A phenylalanine on a β-strand lies in the middle of this site on the target, ureidoglycolate lyase/seryl-tRNA synthetase, where both a strand and a helix of an 88-residue minibinder reach it. All structures and binding outcomes described here are computed, and none has been measured.

Target sequence: MSKAIDYLNPGLPRGLRRVTMPVVDATPATLAGYGKLVADPAECEVEIVPWPATGKRPIDPGTGDEGGTTEGVFVSEWRGDILYGSNEAVGGHYVLAYATDPQDAREDATHRPDRMLLWHANYHPDGGQLFFPLDNKPFYVPLSLPGDDITPEKFVCFRFDGRQGLYIHPNIWHEGVFTLEGTQRFFDKQGAVHARVSVEFAAEFGCLLEAPVVNRPAQ

Starting binder: SQLLVLLPEPASEDPEEWERQKRRLKRKAEEALERFKREVLADDPDFEFGVDVEKQNGRAVLILKLSRKLSSDELRRLANLIDEYLAR

That residue is Phe187. On one side, the binder's first strand forms backbone hydrogen bonds with target Glu71 and Val73. On the other, its second helix lies across target Pro41, Phe132 and Leu134, and binder Asp83 forms a salt bridge with target Arg185. Each round alters the running best, initially this starting design.

Round 1 makes L70W in a binder loop, where leucine only grazes target Ala42. The variant underperforms in silico and is set aside. It has no reliable pose, so the contacts offer no explanation.

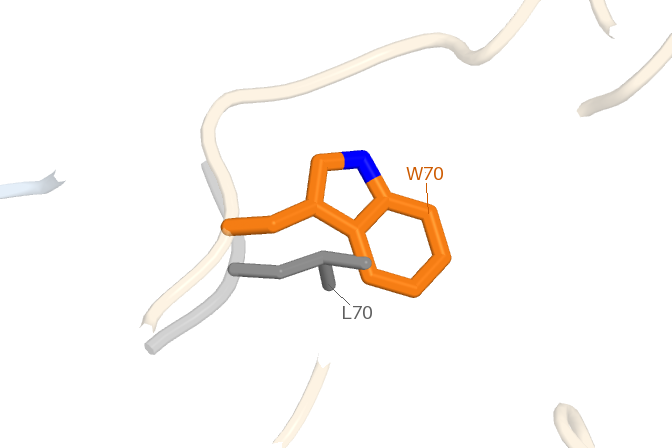
L70W, with no target residue near enough to draw; close-ups show old side chains in gray, new ones in orange and target residues in blue. Throughout, dashed lines are the polar contacts of just the one model drawn; only those that persist from model to model count as bonds in the text.

Round 2 pairs L3I, on the first strand near target Glu71, with S72G, on the second helix, where serine rests against target Pro41 and Phe132. The pair outperforms the start by a wide margin in silico and becomes the running best. Binder Ile3 still only brushes Glu71, while the glycine sits lightly beside target Asp40, Pro41 and Phe132. Removing a hydroxyl from this largely nonpolar spot may let the helix settle, though neither change is tested alone.

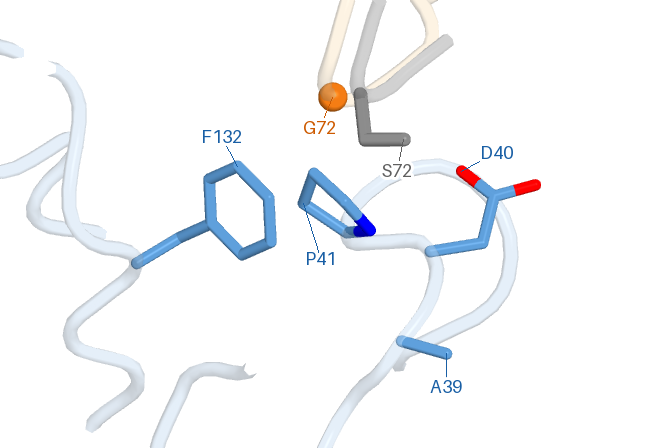
S72G beside target Ala39, Asp40, Pro41 and Phe132.

Round 3 combines L6E, replacing a strand leucine that lies against target Val73, with S71F, replacing a loop serine that skims target Asp40, Pro41 and Ala42. In silico it underperforms severely and is dropped. No dependable pose emerges; a charge beside valine or a bulky ring in the loop could be responsible.

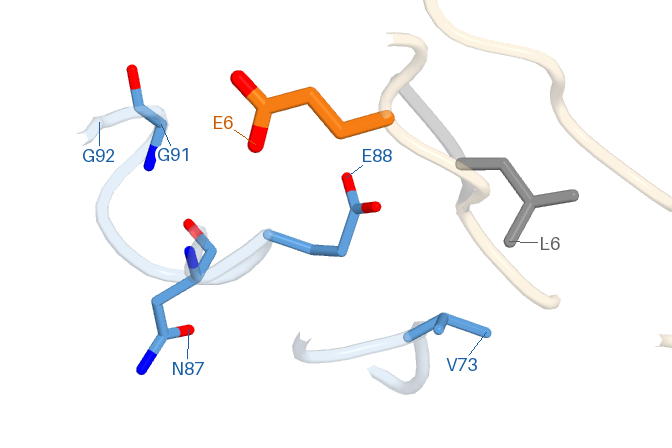
L6E laid onto the earlier pose, near target Val73, Asn87 and Glu88.

In round 4, L75V shortens a helix leucine that touches target Pro41 and Phe187. This single change greatly underperforms the running best in silico. Valine keeps Phe187 but trades Pro41 for target Phe132 and Leu134, and the first strand's contacts shift. Leucine's length and shape probably suit the span between proline and phenylalanine.

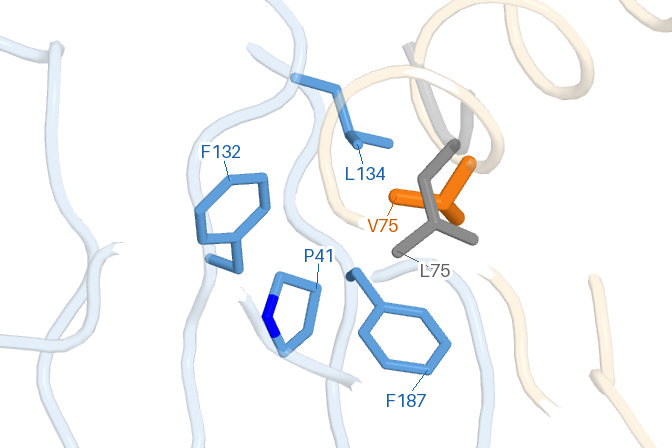
L75V among target Pro41, Phe132, Leu134 and Phe187.

Round 5 tries L75I at the same position, with L6K replacing the leucine on target Val73. The variant underperforms heavily in silico, and both leucines stay. The lysine turns to target Glu88, while the isoleucine touches target Pro41, Leu134 and Phe187. Strand contacts shift much as with valine, suggesting that branching near the backbone fits poorly, although the lysine may share the blame.

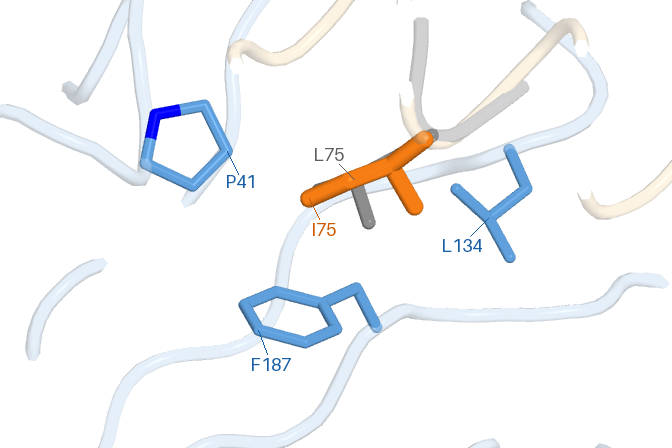
L75I with target Pro41, Leu134 and Phe187.

Round 6 makes L4I, where leucine lies against target Gly72 and Phe187, and Q56R, at a second-strand glutamine with no lasting target contact. Together they outperform the running best in silico and are carried forward. Binder Ile4 retains Phe187, and binder Arg56 just reaches target Glu88 and Ala89. Isoleucine's preference for strands and arginine's attraction to glutamate are both plausible contributors.

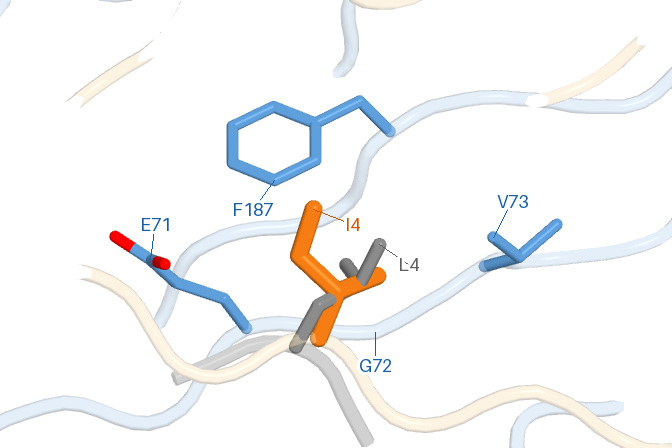
L4I beside target Glu71, Gly72, Val73 and Phe187.

Round 7 brings V5M and L7F. The valine touches target Ala89 and pairs its backbone with target Glu71 and Val73; the loop leucine touches target Glu88. The variant is level with the running best in silico and is not kept. Phenylalanine adds contact with Ala89, while methionine loses the backbone bond to Val73, so gains and losses may cancel.

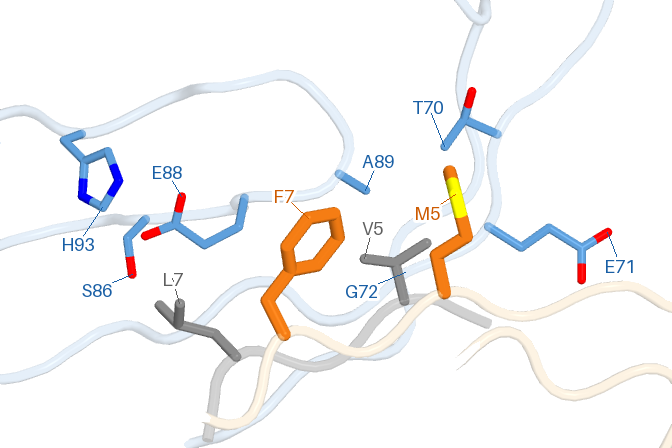
V5M and L7F near target Glu71, Glu88, Ala89 and His93.

In round 8, K69Y replaces a loop lysine that touches target Ala42 and forms a salt bridge with target Glu45, despite the nearby positive charge of target Lys189. Tyrosine underperforms lysine in silico. It contacts target Ala42 and Glu71, and the first strand's contacts rearrange, but the salt bridge is gone, which is the likely cost.

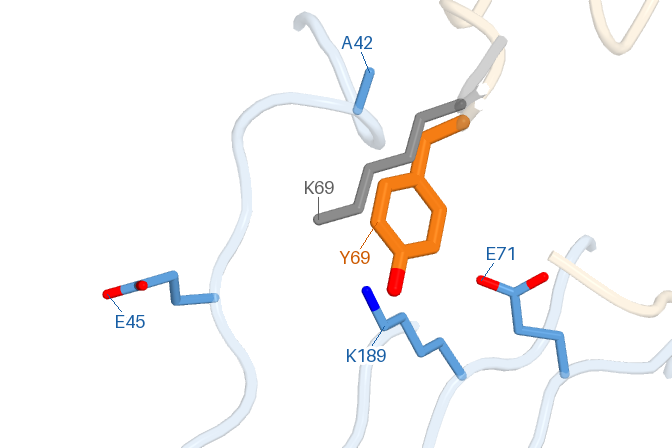
K69Y among target Ala42, Glu45, Glu71 and Lys189.

Round 9 joins Q2L, at a strand glutamine hydrogen-bonded to target Glu71, with L70R, at the loop leucine skimming target Pro41 and Ala42. The running best stands, as the pair underperforms in silico. Both new side chains make only glancing contact, and binder Ile4 leaves target Phe187. Lost hydrogen bonds to Glu71, from the glutamine and the backbone of binder Val5, may explain the decline.

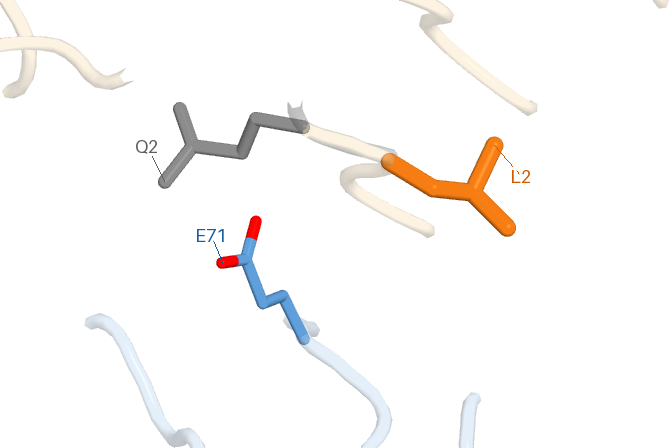
Q2L beside target Glu71, with the old binder laid onto the new pose.

Round 10 tests N80E, where a helix asparagine hydrogen-bonds to target Arg185. Performance in silico is about unchanged, and asparagine stays. Glutamate could in principle pair with the arginine but finds no stable partner, suggesting that the original bond is dispensable.

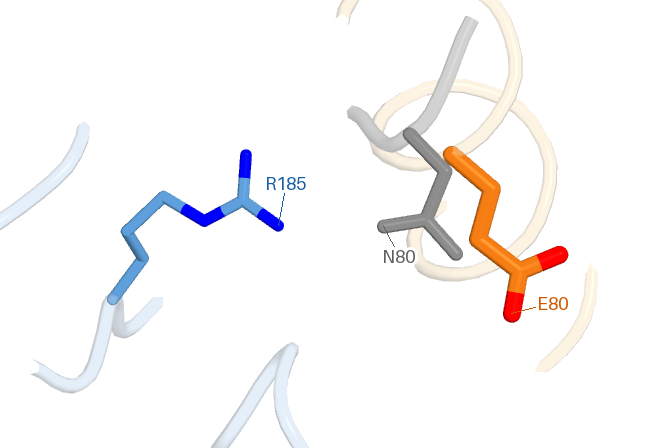
N80E near target Arg185.

Round 11 changes the helix with R76E and A79Q. The arginine lies along target Phe132, Leu134 and Asn136, hydrogen-bonding to Asn136 and to the target backbone at Pro133, Gly162 and Arg163. The alanine's backbone bonds to target Arg185. This variant underperforms drastically in silico and cannot be placed with confidence. Glutamate cannot donate hydrogen bonds to backbone carbonyls as arginine does, a likely penalty, though the glutamine may contribute.

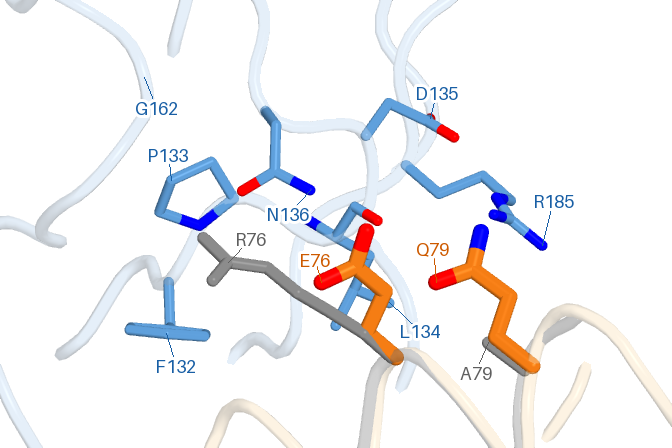
R76E and A79Q laid onto the earlier pose, near target Phe132, Leu134, Asn136 and Arg185.

Round 12 makes L6P at the strand leucine resting on target Val73. Proline outperforms leucine in silico and enters the running best. It keeps the Val73 contact while the strand readjusts: binder Ser1 replaces Gln2 in bonding to target Glu71, binder Ile3 settles against target Glu71 and Gly72, and binder Ile4 leaves target Phe187. The compact, rigid ring may favor this alignment.

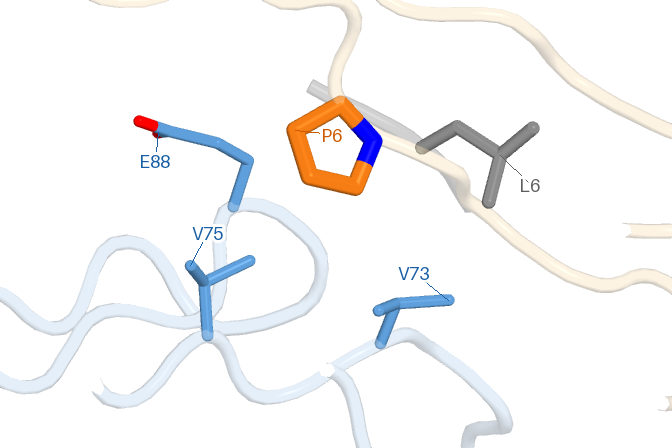
L6P beside target Val73, Val75 and Glu88.

Round 13 combines I3R, at the isoleucine now touching target Glu71, Gly72 and Phe187, with R76L, at the arginine bonded to the target's loops. In silico the combination underperforms by a large margin. Without a trustworthy pose the cause is uncertain, but it both puts charge beside a nonpolar contact and removes the helix arginine's hydrogen-bond donors.

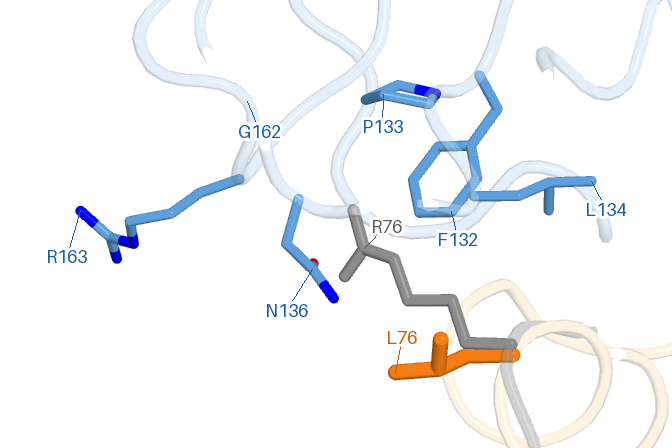
R76L laid onto the earlier pose, near target Phe132, Pro133, Leu134 and Asn136.

Round 14 changes that same arginine with R76A and adds R59M, at a third-strand arginine salt-bridged to target Glu88. The result sharply underperforms the running best in silico. Alanine retains only target Leu134, and methionine scarcely reaches Glu88. Regained helix bonds to target Arg185 apparently cannot offset the two sets of lost polar contacts.

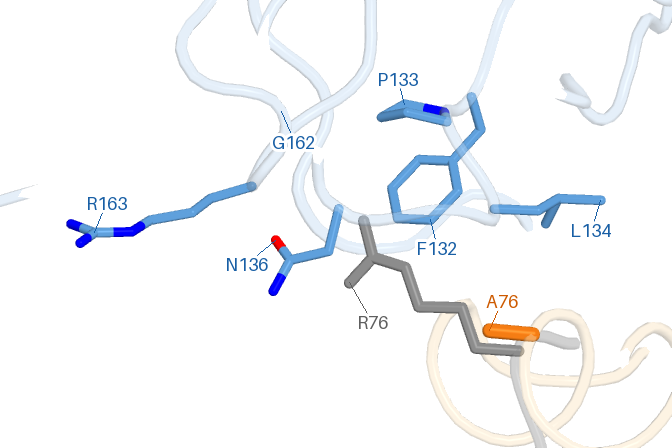
R76A with target Phe132, Leu134, Asn136, Gly162 and Arg163.

In round 15, Q2R replaces a glutamine now only brushing target Glu71, and P6W replaces the proline on target Val73. The variant underperforms greatly in silico and is discarded. Arginine stays peripheral, while tryptophan leaves Val73 for target Asn87, Glu88 and Gly91, hydrogen-bonding to Glu88. Its bulk may disturb its neighbors, since binder Arg56 and Asn57 lose their bonds to target Glu88 and His93.

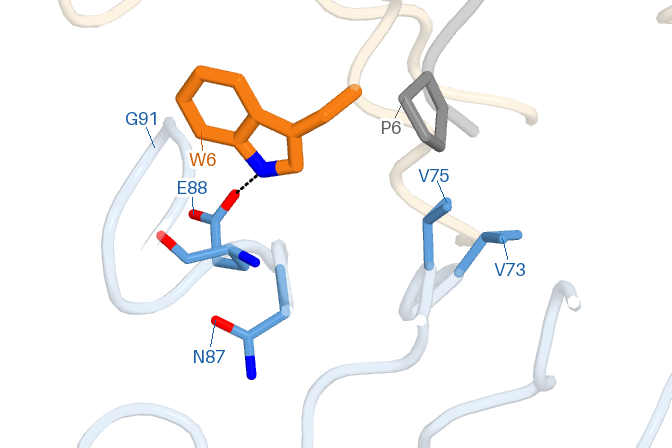
P6W among target Val73, Asn87, Glu88 and Gly91.

Round 16 makes K69R at the lysine touching target Ala42 and paired with target Glu45. The two residues perform about equally in silico, so lysine remains. Arginine preserves the salt bridge and adds a bond to the Ala42 backbone, still near target Lys189. Set beside the tyrosine result, this suggests that positive charge is what matters here.

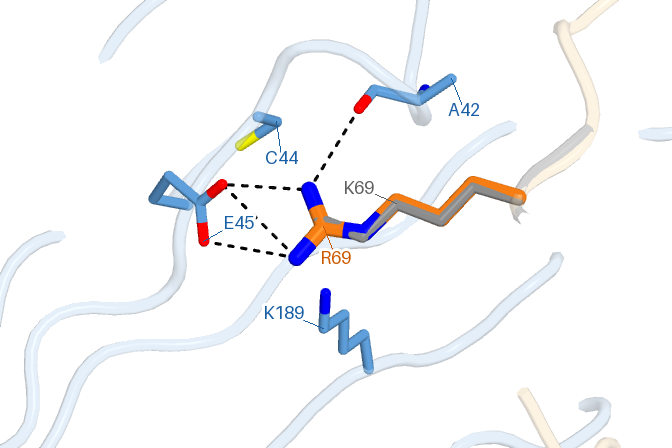
K69R near target Ala42, Cys44, Glu45 and Lys189.

Round 17 applies G72V to the binder's helix glycine, which lightly touches target Asp40, Pro41 and Phe132. Valine underperforms severely in silico, and no reliable pose is found. The helix probably passes too close to the target to admit a branched side chain, consistent with the gain in the round that removes serine.

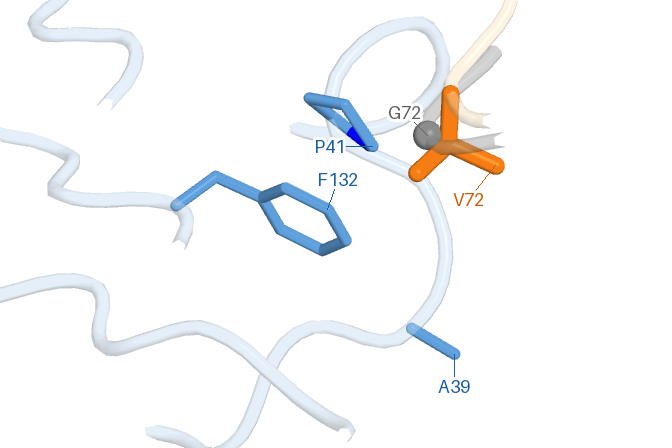
G72V beside target Ala39, Pro41 and Phe132.

The overall best is the round 12 design, carrying L3I, L4I, L6P, Q56R and S72G. It far outperforms the start in silico, and its interface is predicted with confidence.

Final binder: SQIIVPLPEPASEDPEEWERQKRRLKRKAEEALERFKREVLADDPDFEFGVDVEKRNGRAVLILKLSRKLSGDELRRLANLIDEYLAR

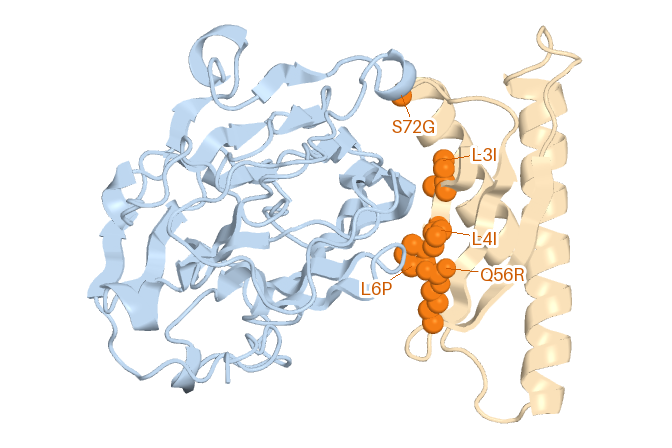
The final complex, with the target in pale blue, the binder in pale orange and side chains that differ from the start as orange spheres.

On the binder's helix, the predictions favor glycine at 72, leucine at 75 to span target Pro41 and Phe187, and arginine at 76 to bond with the target's loop backbones, although that arginine is only ever replaced alongside another change. Binder Asp83 keeps its salt bridge to target Arg185 but is untested, while position 80 tolerates glutamate.

On the first strand, they favor backbone pairing with target Glu71 and Val73, supported by nonpolar side chains: isoleucines at binder positions 3 and 4, each introduced with a second change, and proline at 6. Around the rim, positive binder residues suit the target's glutamates, with lysine or arginine at 69 facing Glu45 and arginines at 56 and 59 near Glu88. Predicted binding suffers with valine at binder position 72 or 75, tyrosine at 69 or tryptophan at 70, and in every variant that puts a charge or a large aromatic ring at 6 or gives up Arg76.